Scientist: How does an antibody grip a helical surface where exposed hydrophobic side chains sit among charges of both signs? Our target is a helix-turn-helix protein from Pseudomonadota.

Target: MTPLQYQKKLRLLEARRMIPAQGMKVGSAAYATDYESPSQFSREYARMFGLPPKQDATTGSLALEDDVVKPRG

Starting Fv, with heavy (HC) and light (LC) chains each numbered sequentially: VH: EVQLQESGPSLVKPSQTLSLTCSVTGDSITRRLWSWIRKFPGNKLEYMGYIDPDGDTYYHPSLKSRISITRDTSKNQYYLQLNSVTTEDTATYYCARISLMYWGQGTSVTVSS VL: DIVLTQSPATLSVTPGDSVSLSCRASQSVGSFLHWYQQKSHESPRLLIKYAKFRESGIPSRFSGSGSGTDFTLSINSVETEDFGMYFCQQSRQLPLTFGGGTKLEIK

Structure prediction before any mutation:
């Protein structure tokens, strides 16, 4: 694993955590972890975790009632 | 090249509202997270909040009752309003784009009678 | 809020010395710790992102290490342009927070 690949993995894991834990929108989590666009983020996320971010947040956040797909602050 | 520039008054009286503008070139404020940060005398930095592509905001909890971050997408500008200022709000104010790689040059604001 | 404590507050050195600046977090931030340099009357400049990844254009004498709660910025062979303030910043959780800074000054 190259240093850049490792950095990307860390960023994806953190974004995955931020969405349910802090009620952060998917697109905001992408930008907060230095992705150029939400679409790039979604592709990279799905490649790593097997699901798009919105779908993963719904499945992974059943214990959290704060839906990170559309938080309002 | 992304550039941010703050503008607004350098002196504000206590109890008034501090209003600042960040003018952005080289990127659209309808993308990314656009932030305000301030640096107090003594070199303490405080993250104040951001506005997102939908126009929704995050505010530091200690400021939430007094702060407003808004934008005008047609001018590619976003704004800070801080109500009911005191001398403790004297600081250099920066606009910045998350991930905080791009900062404005900063504008010094003194709150004094 | 995650509190970042930087030490020492001031570090007085001669050009050519090698130094280490410390940043300690009140709770784990993983690798989501970043280092900035700020010279007088300038905006902060990002040096190191994600604890150890040097930004483009930053000299190789700057390096970062650490994870969790203890982080170090190292400067090998300090040059005269390196004097100024250094801040750490965490992006693990909102609000983003900064350390109190270390002033690197000429002895």
């Amino acid at each position: 694993m190259t240093p850049l690949q490792y950095q990307k993995k860390l960023r994806l894991l953190e974004a995955r955590r931020m969405i349910p834990a802090q009620g952060m929108k998917v697109g905001s989590a992408a930008y907060a972890t230095d992705y150029e666009s939400p679409s790039q983020f979604s592709r990279e996320y799905a490649r790593m975790f097997g699901l798009p971010p919105k779908q993963d947040a719904t499945t992974g956040s059943l214990a959290l009632e704060d839906d990170v797909v559309k938080p309002r602050g | 090249e992304v550039q941010l520039q703050e503008s607004g008054p350098s002196l504000v009286k206590p109890s008034q509202t501090l209003s600042l503008t960040c003018s952005v070139t080289g990127d659209s404020i309808t993308r990314r997270l656009w932030s305000w940060i301030r640096k107090f005398p003594g070199n303490k930095l405080e993250y104040m909040g951001y506005i997102d592509p939908d126009g929704d905001t995050y505010y530091h909890p200690s400021l939430k009752s007094r702060i407003s971050i808004t934008r005008d997408t047609s001018k590619n500008q976003y704004y800070l309003q801080l109500n009911s200022v005191t001398t403790e709000d004297t600081a250099t104010y920066y606009c910045a784009r998350i991930s905080l790689m791009y900062w404005g040059q900063g504008t010094s604001v003194t709150v004094s009678s | 809020d995650i509190v970042l404590t930087q030490s020492p507050a001031t570090l007085s050195v001669t050009p050519g010395d090698s130094v280490s600046l410390s940043c300690r977090a009140s709770q784990s931030v993983g690798s989501f710790l970043h280092w900035y340099q700020q010279k007088s009357h300038e905006s902060p400049r990002l040096l190191i992102k994600y604890a150890k990844f040097r930004e483009s254009g930053i000299p190789s004498r700057f390096s970062g290490s650490g994870s969790g709660t203890d982080f170090t910025l190292s400067i090998n062979s300090v040059e005269t342009e390196d004097f100024g303030m250094y801040f750490c910043q965490q992006s693990r959780q909102l609000p983003l927070t900064f350390g109190g800074g270390t002033k690197l000054e000429i002895k």

Colleague: It has to cover the greasy patches while giving buried polar groups partners. All structures and outcomes here are model predictions, and experiments might disagree.

Scientist: Where does HC Y50A stand against the parent, our best design so far?

Colleague: Behind it in predicted binding. This CDR-H2 tyrosine only grazes target M24 and S28, yet with alanine the complex cannot be placed reliably. The ring may support neighboring binder residues.

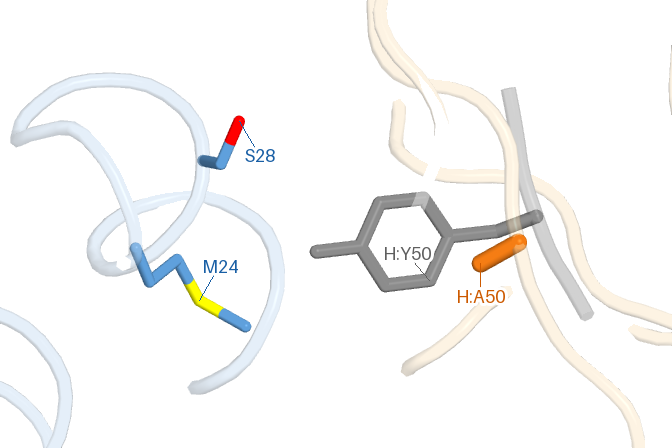
HC Y50A near target M24 and S28, with the old side chain gray, the new one orange and target residues blue. In every panel, a dashed line is a polar contact in that particular model; the text counts only contacts that most of the models share.

Scientist: Is binding impaired by LC F53S?

Colleague: Yes, the model says so. The CDR-L2 phenylalanine rests against target P3 and Q7. Serine gives no dependable pose, probably because it offers too little nonpolar surface.

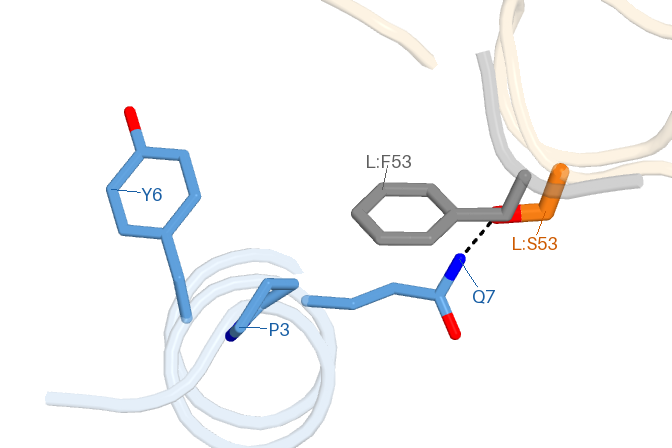
LC F53S with target P3, Y6 and Q7.

Scientist: Can HC R32V with LC F53V be regarded as beneficial?

Colleague: No, the pair is predicted to be detrimental. In CDR-H1, R32 lies against target Y31 and forms a salt bridge with E36. That charge and the F53 ring go together, and the pose becomes uncertain, so neither loss can be singled out.

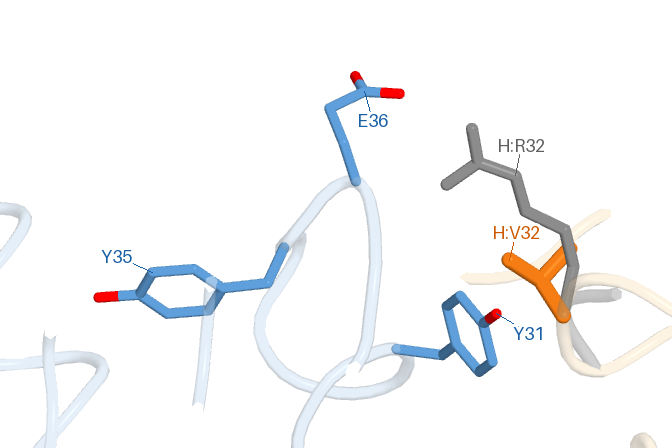
HC R32V, overlaid on the parent's pose, with target Y31, Y35 and E36.

Scientist: How does LC S91E compare with the parent?

Colleague: It falls behind in the prediction, with no trustworthy pose. This CDR-L3 serine brushes target E14 and M18. A longer, negative side chain could crowd the site or repel E14.

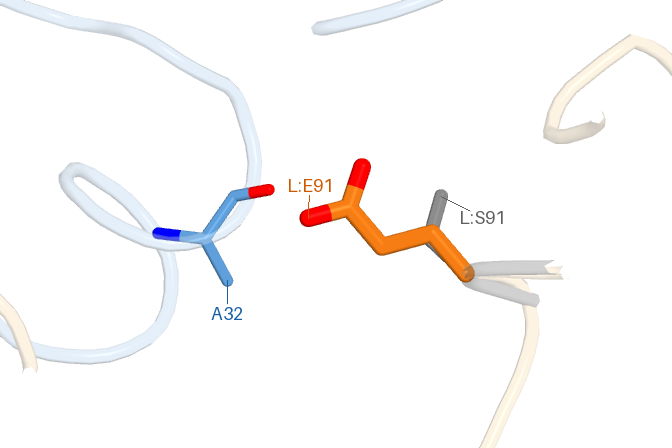
LC S91E, overlaid on the parent's pose, with target A32.

Scientist: Do LC Y50N and F53N together impair binding?

Colleague: Yes, as modelled. In CDR-L2, Y50 covers target Q7 and R11, while F53 covers P3 and Q7. Small amides presumably cannot replace that aromatic surface, though the unresolved pose leaves their separate effects unknown.

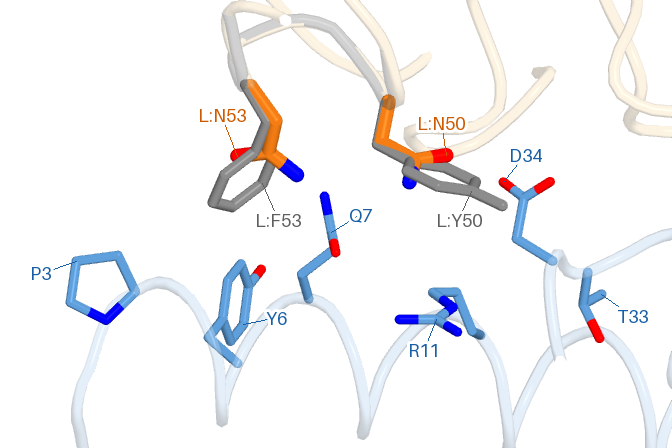
LC Y50N and F53N, overlaid on the parent's pose, with target P3, Y6, Q7, R11, T33 and D34.

Scientist: Is LC K49N helpful?

Colleague: No, it is expected to hurt. This framework lysine forms a salt bridge with target D34, which a shorter, neutral asparagine cannot do. That may be why no convincing pose emerges. The starting design remains the parent.

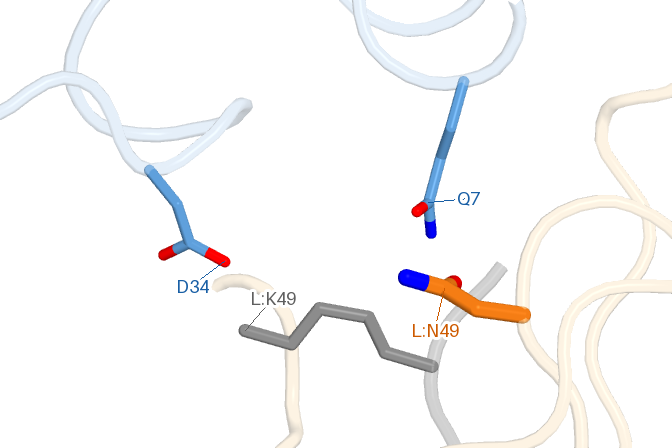
LC K49N with target Q7 and D34.

Scientist: Where does LC L96W stand?

Colleague: Ahead of the parent in predicted binding. The CDR-L3 leucine makes no consistent target contact, whereas tryptophan reaches target A32, plausibly filling a gap. It is carried forward.

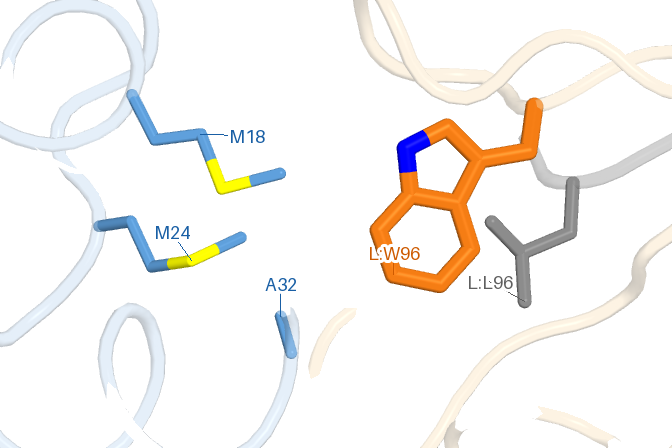
LC L96W with target M18, M24 and A32.

Scientist: Is binding impaired by HC I98N?

Colleague: Not at all; it is predicted to improve, and the mutation stays. In CDR-H3, isoleucine touches target A32. Asparagine instead lies against target Y31 and hydrogen-bonds to its backbone. Hydrogen bonds also appear from HC R32, HC S99 and LC S91 to target E36, D34 and Q22, respectively, suggesting a better overall seating.

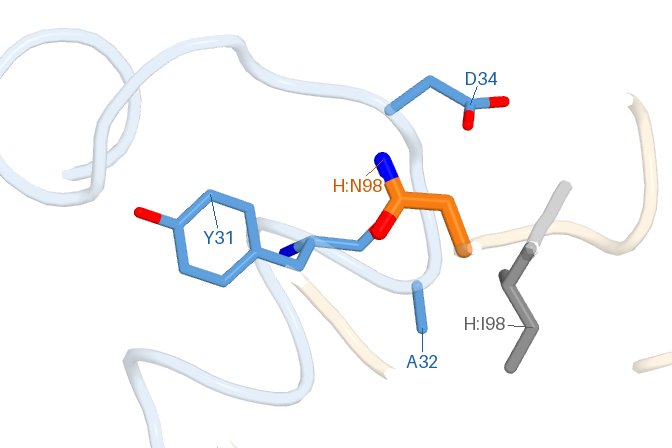
HC I98N with target Y31, A32 and D34.

Scientist: Can LC F53W be counted as beneficial?

Colleague: No, the computed effect is detrimental. In this parent, phenylalanine meets target P3, Y6, Q7 and L10. Tryptophan keeps the others but loses L10, so shape seems to matter more than added size.

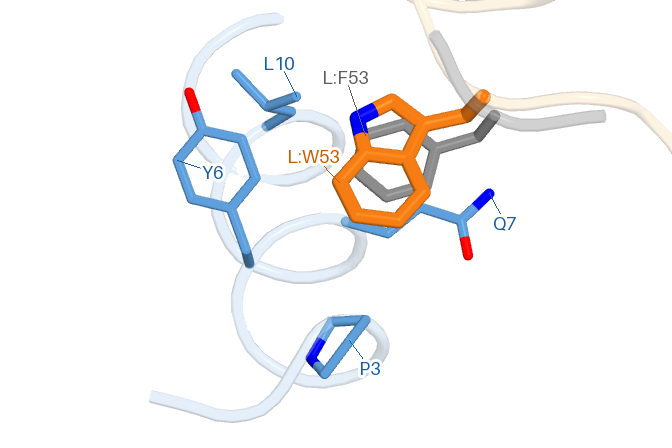
LC F53W with target P3, Y6, Q7 and L10.

Scientist: Where does LC G30F with R92Y stand?

Colleague: Ahead, by the model, and both enter the parent. Position 30, in CDR-L1, has no stable target contact before or after. In CDR-L3, R92 puts a positive charge beside target R17. Tyrosine lies against R17 and hydrogen-bonds to it, keeping the backbone bond to target Q22. Relieved repulsion is plausible, but neither mutation is tested alone.

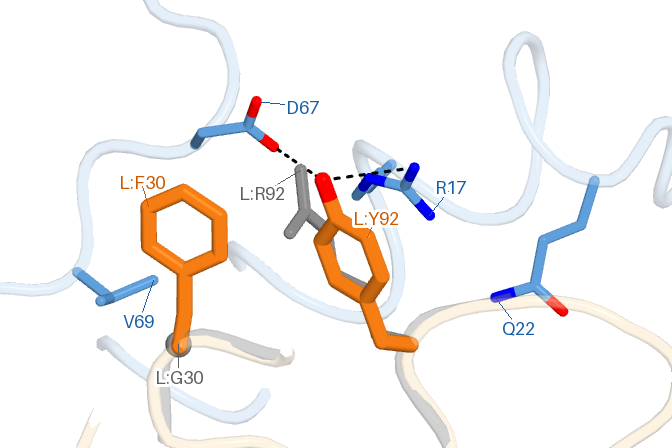
LC R92Y and G30F with target R17, Q22, D67 and V69.

Scientist: Is binding impaired by LC W96F?

Colleague: Yes, severely, in the prediction. The tryptophan now hydrogen-bonds to target Q22 and contacts M24. Phenylalanine lacks the ring NH and touches target M18 instead. HC R31 gains a bond to target Y31, but HC N98 loses its own, and LC S91 loses its bond to Q22. Both the indole's bulk and its donor probably count.

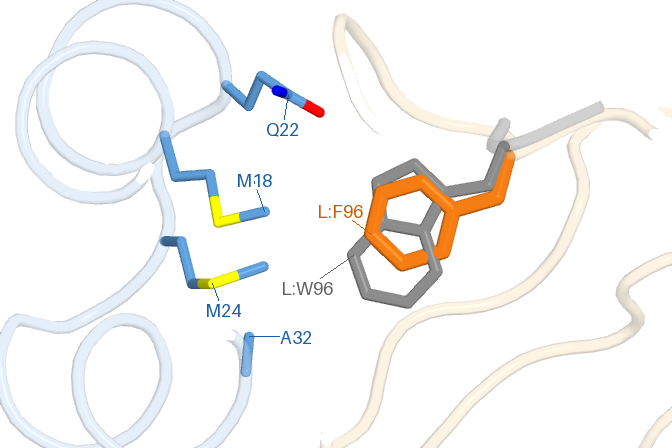
LC W96F with target M18, Q22, M24 and A32.

Scientist: Is LC Y50F with F53A beneficial?

Colleague: No, it is predicted to be strongly detrimental. F50 still covers target L10, R11 and E14, but lacks tyrosine's hydrogen bond to E14. A53 keeps target Q7 while giving up Y6 and L10. Contacts from HC R31, HC D56 and LC S31 also disappear. Either mutation could be responsible, or both.

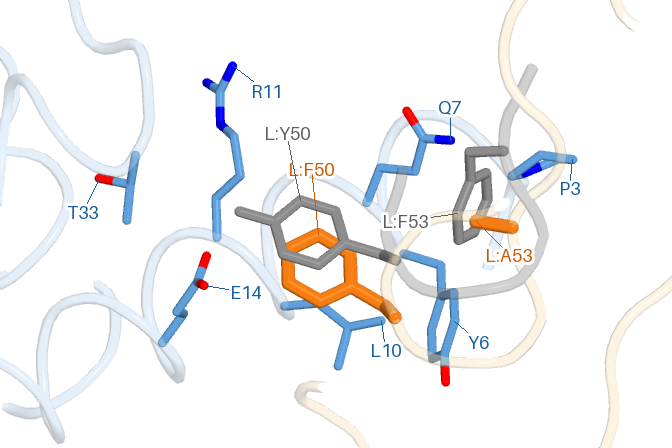
LC Y50F and F53A with target P3, Y6, Q7, L10, R11, E14 and T33.

Scientist: How does LC Y50M compare with the parent?

Colleague: It is far behind in modelled binding. Methionine still touches target L10 and E14, but loses R11 and the E14 hydrogen bond, and LC S31 slips off L10. Hydrophobicity alone appears insufficient here.

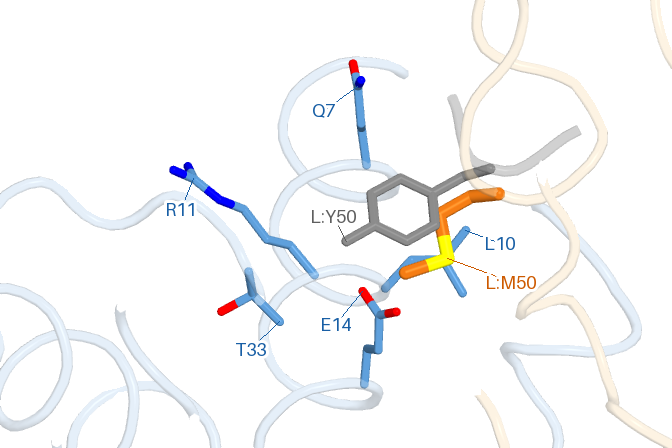
LC Y50M with target Q7, L10, R11, E14 and T33.

Scientist: Does LC Y92T impair binding?

Colleague: No, predicted binding is about preserved. Threonine drops the contacts with target R17 but retains the backbone bond to Q22. Meanwhile LC F30 reaches R17 and LC L94 meets target M24, perhaps compensating. The ring looks dispensable, though the parent keeps it.

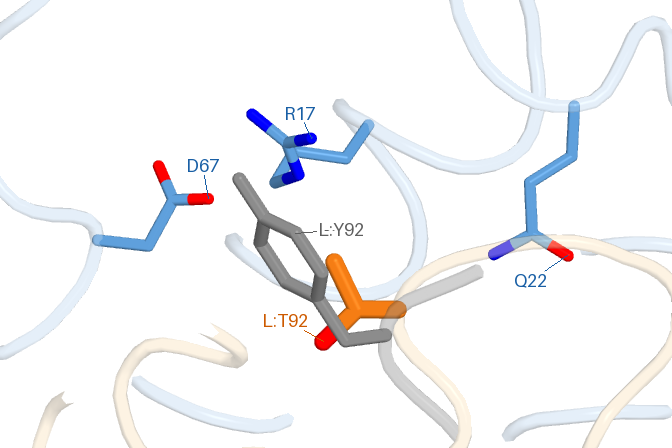
LC Y92T with target R17, Q22 and D67.

Scientist: Can LC S31L be regarded as beneficial?

Colleague: Yes, it is predicted to help and is carried forward. Both side chains at this CDR-L1 position touch target L10, but leucine is likely the better nonpolar partner. LC F32 also gains target L64. The improvement comes despite HC N98 losing its hydrogen bond to target Y31.

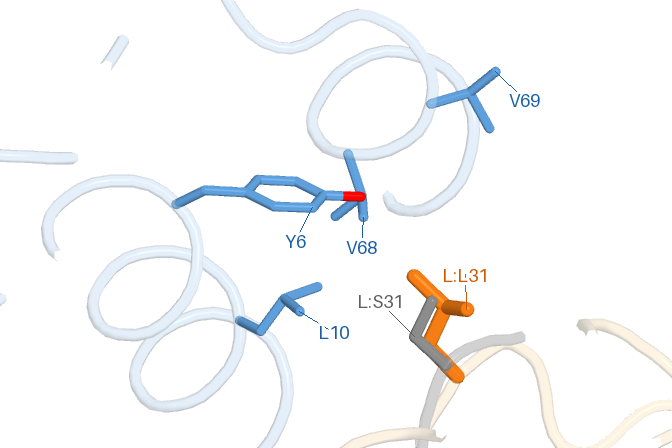
LC S31L with target Y6, L10, V68 and V69.

Scientist: Where does LC F30I stand?

Colleague: Roughly level in computed binding, so phenylalanine stays. It now lies against target L64 and E65, whereas isoleucine meets E65 and V68, and LC F53 picks up target P3. Either hydrophobic shape seems acceptable.

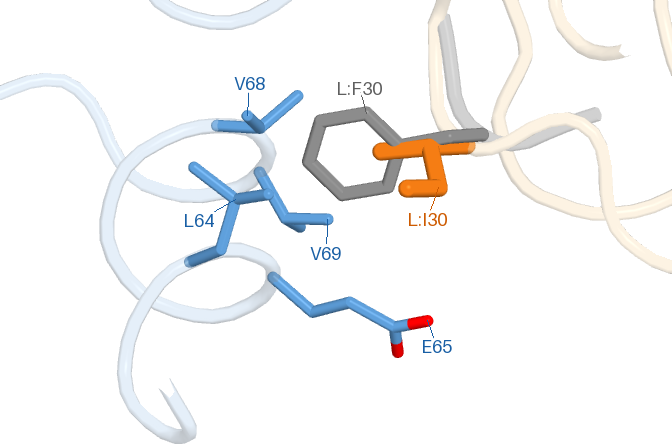
LC F30I with target L64, E65, V68 and V69.

Scientist: Which design is best overall?

Colleague: The one carrying HC I98N and LC G30F, S31L, R92Y and L96W. It is predicted to bind far better than the start, with a confidently modelled interface.

Final design: VH: EVQLQESGPSLVKPSQTLSLTCSVTGDSITRRLWSWIRKFPGNKLEYMGYIDPDGDTYYHPSLKSRISITRDTSKNQYYLQLNSVTTEDTATYYCARNSLMYWGQGTSVTVSS VL: DIVLTQSPATLSVTPGDSVSLSCRASQSVFLFLHWYQQKSHESPRLLIKYAKFRESGIPSRFSGSGSGTDFTLSINSVETEDFGMYFCQQSYQLPWTFGGGTKLEIK

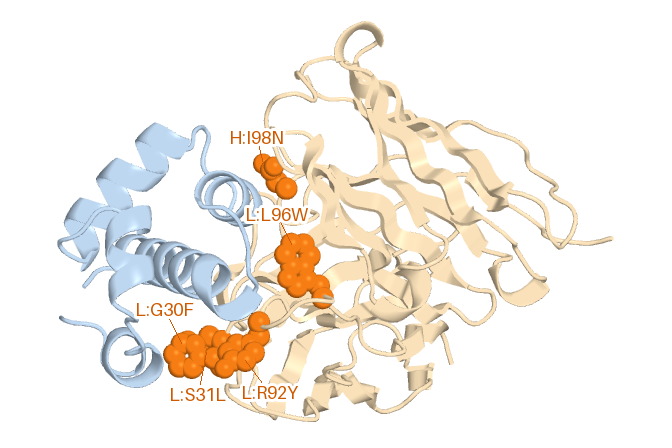
The whole final complex, with the target pale blue, the binder pale orange and side chains that differ from the start as orange spheres.

Scientist: So what does this target want from a binder?

Colleague: The predictions favor nonpolar cover with well-placed hydrogen bonds. Around target L10, they prefer leucine at LC 31, phenylalanine at LC 53 and tyrosine at LC 50, whose hydroxyl reaches target E14. Tryptophan at LC 96 serves target Q22, M24 and A32, and asparagine suits HC 98 beside target Y31. LC 30 accepts phenylalanine or isoleucine, and LC 92 accepts neutral tyrosine or threonine.

In the final model, HC R31 and R32 pair with target E36, and HC D52, D54 and D56 with target K25, though no trial isolates their contributions. The predictions argue against trimming either Y50, replacing LC F53 or W96, or putting glutamate at LC 91. They also disfavor asparagine at LC 49, even though the lysine's salt bridge is absent from the final interface.